# Changing an antibody Fv against an actinomycete methyltransferase

The target was a methyltransferase from Actinomycetes, possibly a single domain of it.

Target sequence: GLEERADASASFIALNPPFHSGAALTAAIAERLFADAARVLAPGGQLWCVWNSPLRYRATLERVVGPTHQVSRDPKFTVTVSTKR

Starting Fv: VH: QVQLQQSGAELVKPGASVKLSCKASGYTFTDYYMNWVRQRPEQGLEWIGWISIRRDKPQYNEKFKGKATLTTDTSSSTAYMQLSRLTSEDSAVYFCARSFGFRPMEYWGQGTLVTVSA VL: DIVMTQSPATLSVTPGDRVSLSCRASQSILYAVHWYQQKSHESPRLLIKYASSLESGIPSRFSGSGSGSDFTLSINSVEPEDVGVYYCQNGKELPLTFGAGTKLELK

Backbone model:
Amino acid sequence: GLEERADASASFIALNPPFHSGAALTAAIAERLFADAARVLAPGGQLWCVWNSPLRYRATLERVVGPTHQVSRDPKFTVTVSTKR
Amino acid sequence: QVQLQQSGAELVKPGASVKLSCKASGYTFTDYYMNWVRQRPEQGLEWIGWISIRRDKPQYNEKFKGKATLTTDTSSSTAYMQLSRLTSEDSAVYFCARSFGFRPMEYWGQGTLVTVSA
Amino acid sequence: DIVMTQSPATLSVTPGDRVSLSCRASQSILYAVHWYQQKSHESPRLLIKYASSLESGIPSRFSGSGSGSDFTLSINSVEPEDVGVYYCQNGKELPLTFGAGTKLELK
């Protein structure tokens, strides 16, 4: 996993946060994954995320990683790209 | 208003070096990357490289390593590109362009024409 | 390096035409394609970001679509001021690369 990677060692990360068991647990797992990704990304690097559209991670990504742009959304999946501060 | 003001046209001899400047205003210079892009006559756009201003860390298109050197002066909000050992193949318009990392180049300078002539 | 291949090289049109410009990446770049317009003697101008997101201030007759490796820029009713060269750009990985451009001209 990302915990084995050095800080600021990647310019590109792709994530598909799990959709599972309870909204609070799902959100907590996703936020941890975003924080790990932010640590591993070099400044200016990009995190691409795909998640189930009912979930709302844009604000979390904006806060944890950086400016976040929604590049695609349909009823099932949302795709975003975040650029690390 | 975001503005990128580039230095004036250059006429230089083969073998010489030239240092182009790109003065930024209207935003926090250190929050962004400065890209440099070449456009040779009747040809398309070529990415030369970019520099993370905050980290003072350039990355180059391999094609331009040894040709281009990117630097900055944060006190004057100015990015520089030095081109060395110029040949006629280096005659082109050179643009600076601001981006936030891998996000697209939203703002461009007006370009600097470099002409290499014997 | 990711090669961006644009077609056609030149497109001659009449005002009011609907046109489509093709851009193909040599490998998947997800949605990380950006489109720029360059008019004669001007700097490039960002039109479309991330395949389909229209940049602020760009007329709504411009649109973008596609994902993966096949992308399209469309102009639903060409106007005379649209004359120029259109470039697609790989924004997924370094080196950043541009297509060779499509020149849009009036008949």
């Amino acid at each position: 996993g990302l915990e084995e990677r050095a800080d600021a060692s990647a310019s590109f990360i792709a994530l598909n946060p799990p959709f599972h068991s309870g909204a609070a647990l799902t959100a907590a797992i996703a936020e941890r994954l975003f924080a790990d990704a932010a640590r591993v990304l070099a400044p200016g690097g990009q995190l691409w995320c795909v998640w189930n559209s009912p979930l709302r991670y844009r604000a979390t990504l904006e806060r944890v990683v950086g400016p976040t742009h929604q590049v695609s959304r349909d009823p099932k999946f949302t795709v975003t790209v975040s650029t690390k501060r | 208003q975001v503005q990128l003001q580039q230095s004036g046209a250059e006429l230089v001899k083969p073998g010489a070096s030239v240092k182009l400047s790109c003065k930024a205003s209207g935003y926090t210079f250190t929050d962004y990357y400065m890209n440099w892009v070449r456009q040779r006559p009747e040809q398309g756009l070529e990415w030369i490289g970019w520099i993370s201003i905050r980290r003072d860390k350039p990355q180059y298109n391999e094609k331009f390593k040894g040709k281009a050197t990117l630097t900055t002066d944060t006190s004057s909000s100015t990015a520089y590109m030095q081109l060395s050992r110029l040949t006629s193949e280096d005659s082109a318009v050179y643009f600076c362009a601001r981006s936030f990392g891998f996000r697209p180049m939203e703002y461009w300078g007006q370009g600097t024409l470099v002409t290499v002539s014997a | 390096d990711i090669v961006m291949t644009q077609s056609p090289a030149t497109l001659s049109v009449t005002p009011g035409d609907r046109v489509s410009l093709s851009c193909r990446a040599s490998q998947s770049i997800l949605y990380a394609v950006h489109w720029y317009q360059q008019k004669s003697h001007e700097s490039p101008r960002l039109l479309i970001k991330y395949a389909s997101s229209l940049e602020s201030g760009i007329p709504s007759r411009f649109s973008g679509s596609g994902s993966g490796s096949d992308f399209t820029l469309s102009i639903n009713s060409v106007e005379p001021e649209d004359v120029g060269v259109y470039y697609c750009q790989n924004g997924k990985e370094l080196p950043l690369t541009f297509g060779a451009g499509t020149k849009l001209e009036l008949k």

The site lay mostly on strands. The light chain covered target F12, W48, H69 and V71, while the heavy chain reached target P43, G44, P67 and T83; both met target Q46. Numbering is sequential along each chain and follows no antibody scheme. All structures and binding effects were computed, not measured.

Each candidate was built from the best design so far, called the parent sequence.

## Candidate 1: heavy G to Q at position 101, light S to T at 53 and K to Y at 92

Heavy G101 grazed target G44 and T83, light S53 hydrogen-bonded to target H69, and light K92 touched target F12 while its backbone bonded to Q46. Against the target, the variant was predicted to perform far worse than the parent sequence. No reliable pose emerged, leaving the cause unresolved.

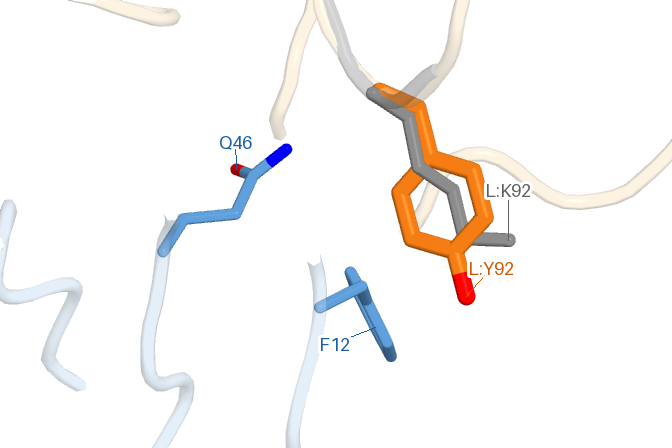
Light K to Y at position 92, overlaid on the parent pose, with the old side chain gray, the new orange, and target F12 and Q46 blue. In every panel, a dashed line is a polar contact in that particular model; only those that persist from model to model count as bonds in the text.

## Candidate 2: heavy R to E at position 103 and E to D at 106

Heavy R103 rested against target T83; heavy E106 had no steady contact. Predicted affinity improved, and both changes were carried forward. Heavy E103 hydrogen-bonded to target H69 and T83, while heavy D106 stayed clear. Target Q46 switched its hydrogen bond from light K92 to light Y50. The shorter, hydrogen-bond-accepting glutamate probably suited this polar spot better than arginine.

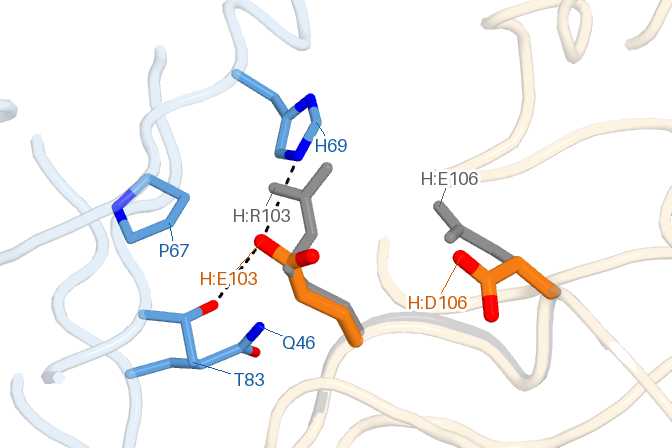
Heavy R to E at position 103 and E to D at 106, with target H69 and T83.

## Candidate 3: heavy F to M at position 100, light Y to K at 50

Heavy F100 lay against target P67, T83 and R85. Light Y50 covered target W48, H69, V71 and V81 and hydrogen-bonded to Q46. After these changes, the binder was expected to hold on far more loosely than the parent sequence. It could not be placed confidently; losing two rings and putting charge on a largely nonpolar patch were plausible causes.

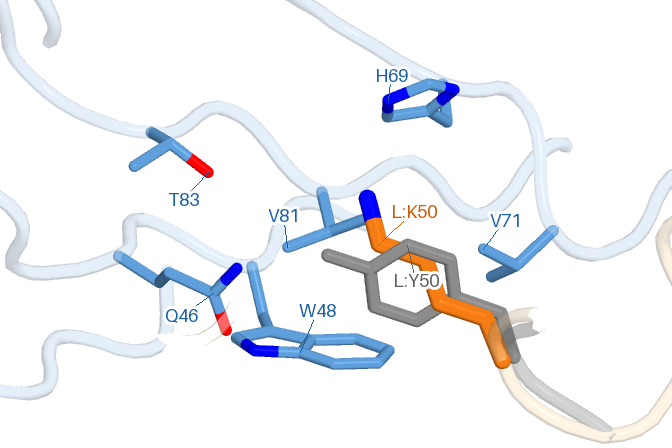
Light Y to K at position 50, overlaid on the parent pose beside target W48, H69 and V71.

## Candidate 4: light L to M at position 30 and Y to S at 50

Light L30 touched target F12 and W48, and light Y50 shared that tryptophan. With the parent sequence as baseline, the changes sharply lowered predicted affinity. The pose was uncertain. Serine may have been too small to replace the tyrosine ring, though methionine could also have contributed.

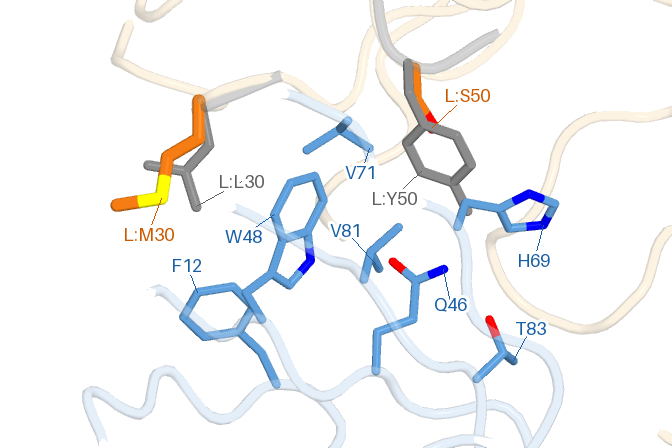
Light Y to S at position 50 and L to M at 30, overlaid on the parent pose beside target F12 and W48.

## Candidate 5: heavy E to L at position 103, light G to L at 91

Heavy E103 hydrogen-bonded to target H69 and T83; light G91 brushed target Q46. The prediction was a far worse binder, with no dependable pose. Leucine's side chain cannot make glutamate's bonds, and bulk in place of glycine may have crowded the interface.

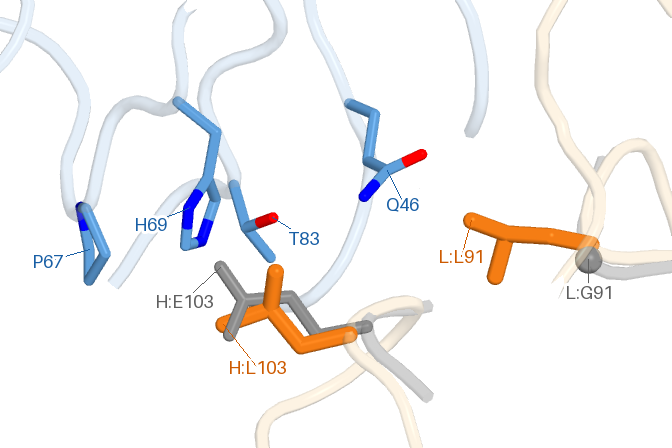
Heavy E to L at position 103 and light G to L at 91, overlaid on the parent pose beside target Q46, H69 and T83.

## Candidate 6: heavy F to M at position 100 and F to I at 102, light L to V at 30

Heavy F102 contacted target S11 and Q46 and bonded backbone to backbone with G44. Heavy F100 sat by target P67, and light L30 by target F12 and W48. Set against the parent sequence, modelled binding was far inferior. No pose was trustworthy, but three smaller side chains could have loosened the packing.

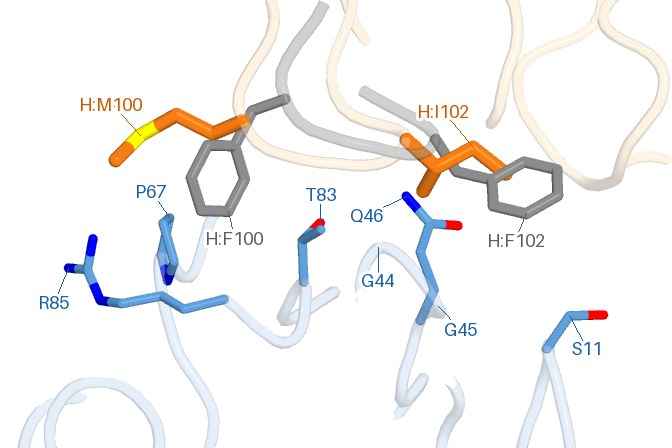
Heavy F to I at position 102 and F to M at 100, with target S11, Q46 and P67.

## Candidate 7: heavy R to L at position 55 and E to Q at 103

Heavy R55 leaned on target P43; heavy E103 bridged target H69 and T83. The variant was predicted to perform on par with the parent sequence and was not kept. Heavy L55 still touched target P43, and heavy Q103 retained the bond to target T83 but not H69. Target Q46 switched back from light Y50 to the light K92 backbone. Negative charge at heavy 103 appeared dispensable here.

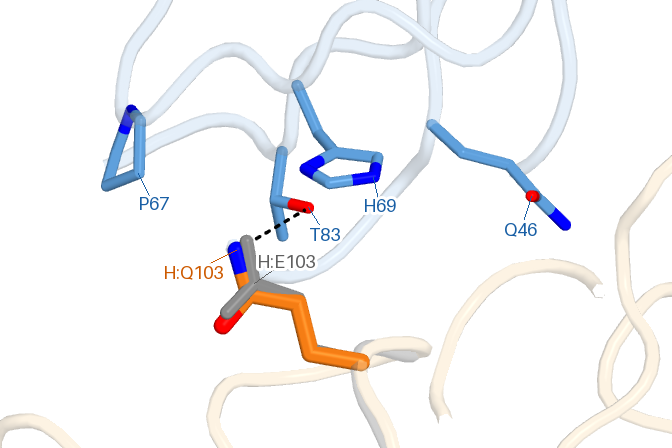
Heavy E to Q at position 103, with target H69 and T83.

## Candidate 8: heavy F to L at position 100 and G to N at 101, light L to F at 30

Heavy F100 covered target P67, T83 and R85, heavy G101 grazed target G44, and light L30 met target F12 and W48. Computed affinity worsened greatly. Without a credible pose, distortion of heavy CDR-H3 on losing its glycine remained only one possibility.

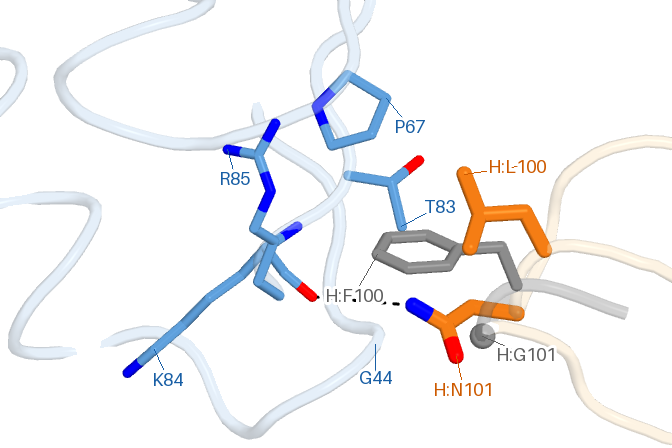
Heavy F to L at position 100 and G to N at 101, with target G44, P67 and T83.

## Candidate 9: heavy F to Y at position 102, light S to L at 53

Heavy F102 lay against target S11 and Q46; light S53 by now only brushed target Q70. After these changes, the binder was expected to hold on more tightly, and both were kept. Heavy Y102 preserved its predecessor's contacts, including the backbone bond to target G44, while light L53 settled against target H69. That added packing may explain the gain, although neither change was tested alone.

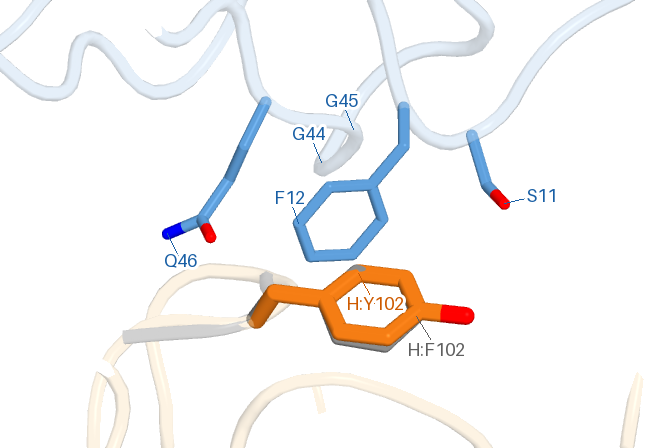
Heavy F to Y at position 102, with target S11, G44 and Q46.

## Candidate 10: heavy F to Y at position 100 and Y to V at 102

Heavy F100 contacted target P67, T83 and R85, and heavy Y102 target S11, G44 and Q46. Relative to the parent sequence, the changes greatly lowered predicted affinity. The pose was unresolved. Valine may have lacked the ring's reach, or the added hydroxyl at heavy 100 may have fitted poorly.

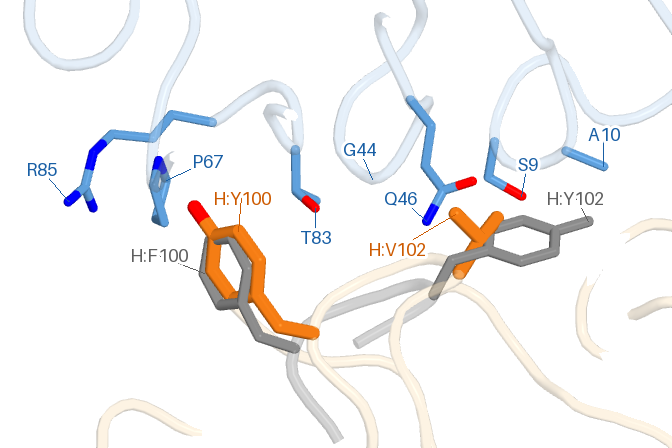
Heavy Y to V at position 102 and F to Y at 100, with target G44, Q46 and P67.

## Candidate 11: heavy F to E at position 100, light A to L at 32

Heavy F100 rested on target P67, T83 and R85; light A32 touched target W48. The computed result was a far worse binder that could not be reliably positioned. Glutamate might have replaced the ring poorly despite nearby target R85, and leucine might have crowded the tryptophan.

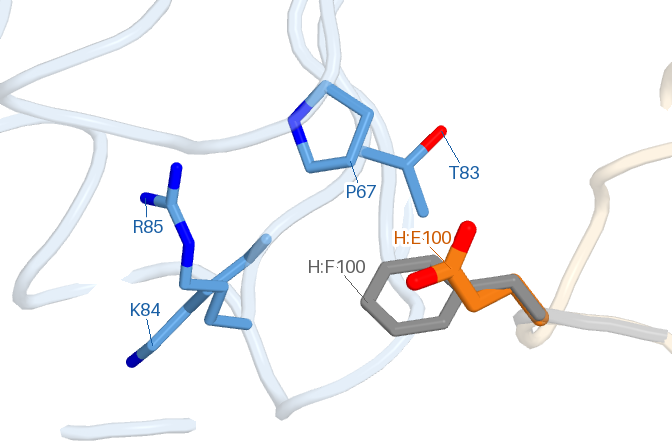
Heavy F to E at position 100, overlaid on the parent pose beside target P67, T83 and R85.

## Candidate 12: heavy F to L at position 100 and Y to F at 102, light L to S at 53

Heavy F100 reached target P67, T83 and R85, heavy Y102 target S11 and Q46, and light L53 target H69. Compared with the parent sequence, predicted binding was far inferior. Heavy L100 missed target R85, light S53 left target H69, and light Y31 lost target S72 and V79; heavy F102 stayed engaged. This sequence differed from candidate 2 only at heavy 100, and the drop exceeded candidate 9's gain, suggesting that losing this ring was itself costly.

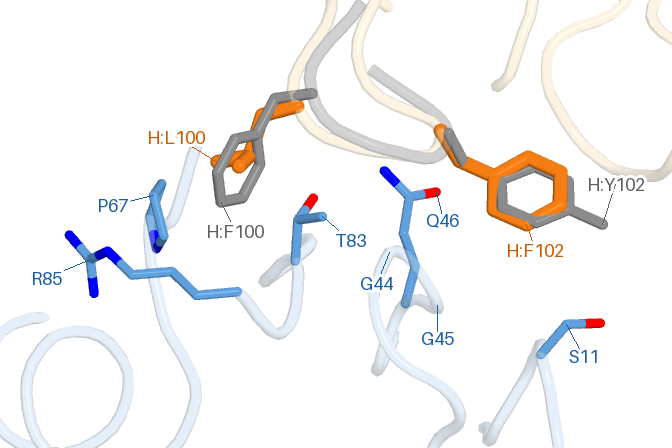
Heavy Y to F at position 102 and F to L at 100, with target Q46, P67 and R85.

## Candidate 13: heavy F to Q at position 100, light A to L at 32

Heavy F100 spanned target P67, T83 and R85, and light A32 abutted target W48. The variant was predicted to perform far worse than the parent sequence, with no convincing pose. Neutral glutamine fared like glutamate alongside the same leucine, so charge alone probably did not explain candidate 11.

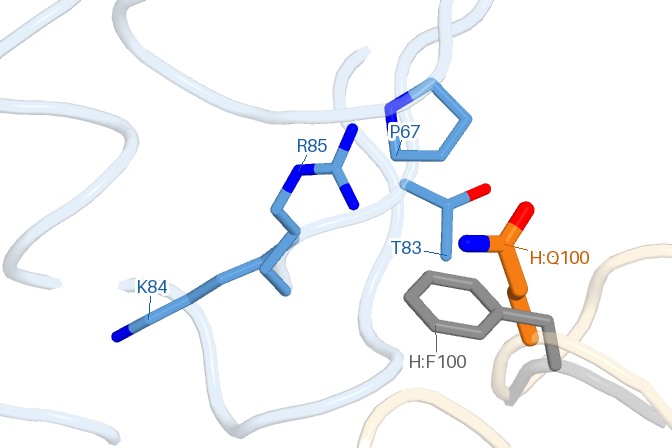
Heavy F to Q at position 100, with target P67, T83 and R85.

## Candidate 14: heavy I to V at position 53 and E to R at 103

Heavy I53 had no steady contact; heavy E103 hydrogen-bonded to target H69 and T83. Predicted affinity worsened sharply, and the pose was unreliable. The direction agreed with candidate 2, but contacts did not explain the size, since the starting design had accommodated arginine.

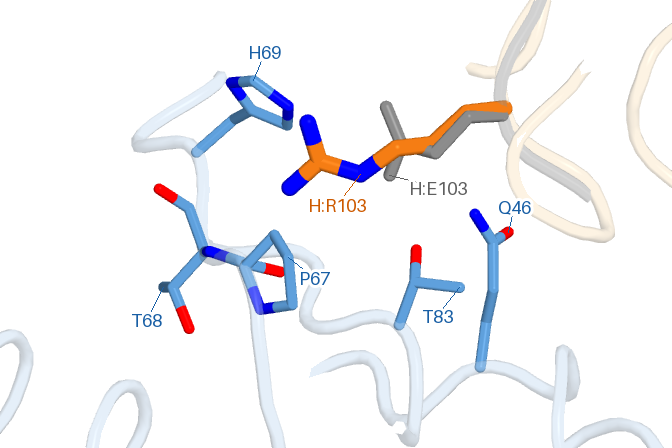
Heavy E to R at position 103, overlaid on the parent pose beside target H69 and T83.

## Candidate 15: heavy Y to F at position 33 and S to N at 52, light K to I at 92

Heavy Y33 hydrogen-bonded to the target P43 backbone, heavy S52 made no lasting contact, and light K92 touched target F12. The prediction was a better binder, and all three changes were carried forward. Light I92 contacted target F12 and W48, and its backbone took over the bond to target Q46 from light Y50. Heavy F33 and N52 only skimmed the target. Isoleucine's nonpolar fit against the aromatic rings was the likeliest benefit, though it was not isolated.

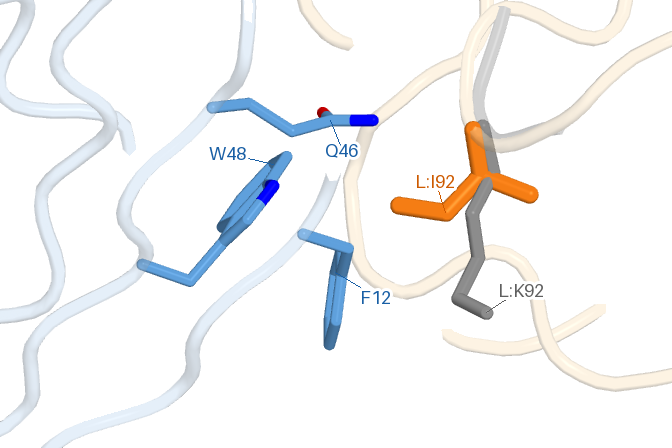
Light K to I at position 92, with target F12, Q46 and W48.

## Candidate 16: heavy N to Y at position 52, light Y to M at 31 and A to P at 32

Heavy N52 grazed target P43. Light Y31 covered target W48, V71, S72 and V79, hydrogen-bonding to S72, and light A32 touched target W48. After these changes, the binder was expected to hold on more loosely than the parent sequence. Heavy Y52 pressed against target P43 and light P32 kept target W48, but light M31 reached only target W48 and V71. Light L30 also lost target F12, and light I92 its backbone bond. These losses probably outweighed the gains elsewhere.

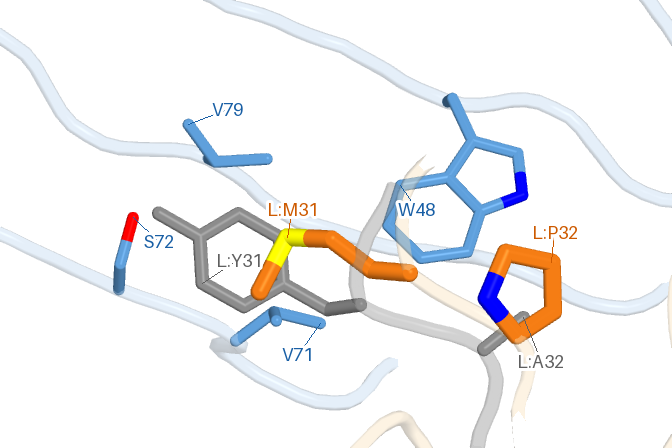
Light Y to M at position 31 and A to P at 32, with target W48, V71, S72 and V79.

## Candidate 17: heavy E to I at position 103, light L to N at 30

Heavy E103 hydrogen-bonded to target H69 and rested on T83; light L30 met target F12 and W48. With the parent sequence as baseline, the changes steeply lowered modelled affinity. No firm pose emerged. Both changes plausibly mismatched their surroundings, placing a nonpolar group by polar partners and an amide against aromatic rings.

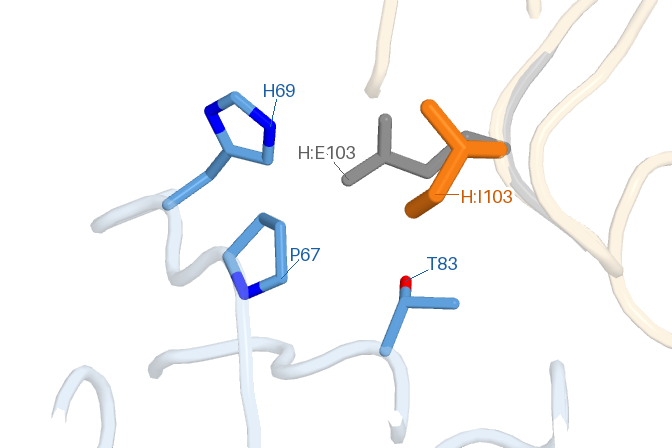
Heavy E to I at position 103, overlaid on the parent pose beside target H69 and T83.

## What this target wants from a binder

Candidate 15 was the best overall, predicted to bind far better than the start, with moderate confidence in its interface.

Final Fv: VH: QVQLQQSGAELVKPGASVKLSCKASGYTFTDYFMNWVRQRPEQGLEWIGWINIRRDKPQYNEKFKGKATLTTDTSSSTAYMQLSRLTSEDSAVYFCARSFGYEPMDYWGQGTLVTVSA VL: DIVMTQSPATLSVTPGDRVSLSCRASQSILYAVHWYQQKSHESPRLLIKYASLLESGIPSRFSGSGSGSDFTLSINSVEPEDVGVYYCQNGIELPLTFGAGTKLELK

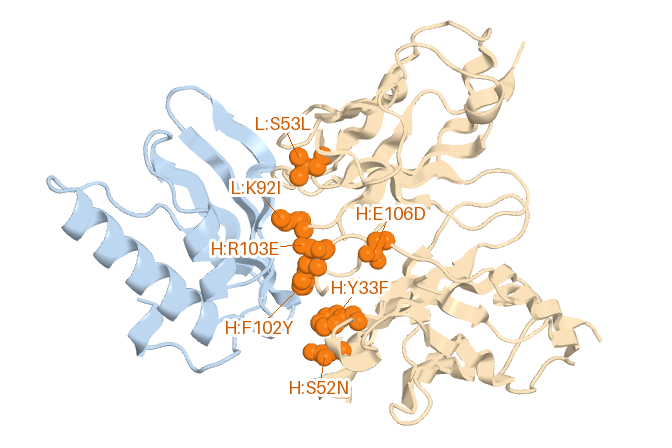
The final complex, with the target pale blue, the binder pale orange, and side chains differing from the start as orange spheres.

The predictions favored nonpolar and aromatic cover over target F12, W48, H69 and V71. The light chain supplied it through aliphatic L30, L53 and I92, small A32, and the rings of Y31 and Y50, with Y31 also bonding to target S72.

On the heavy chain, they favored phenylalanine at 100 against target P67, T83 and R85, and an aromatic ring at 102 against target S11 and Q46, with a backbone bond to G44. Heavy 103 suited a hydrogen-bond acceptor near target H69 and T83: glutamate, with glutamine apparently tolerated.

The predictions disfavored candidates that replaced heavy F100 or light L30, removed the rings at heavy 102 or light 31 and 50, enlarged heavy G101 or light A32 and G91, or put arginine or an aliphatic residue at heavy 103. Because changes came in combination, these single-position preferences remain inferences.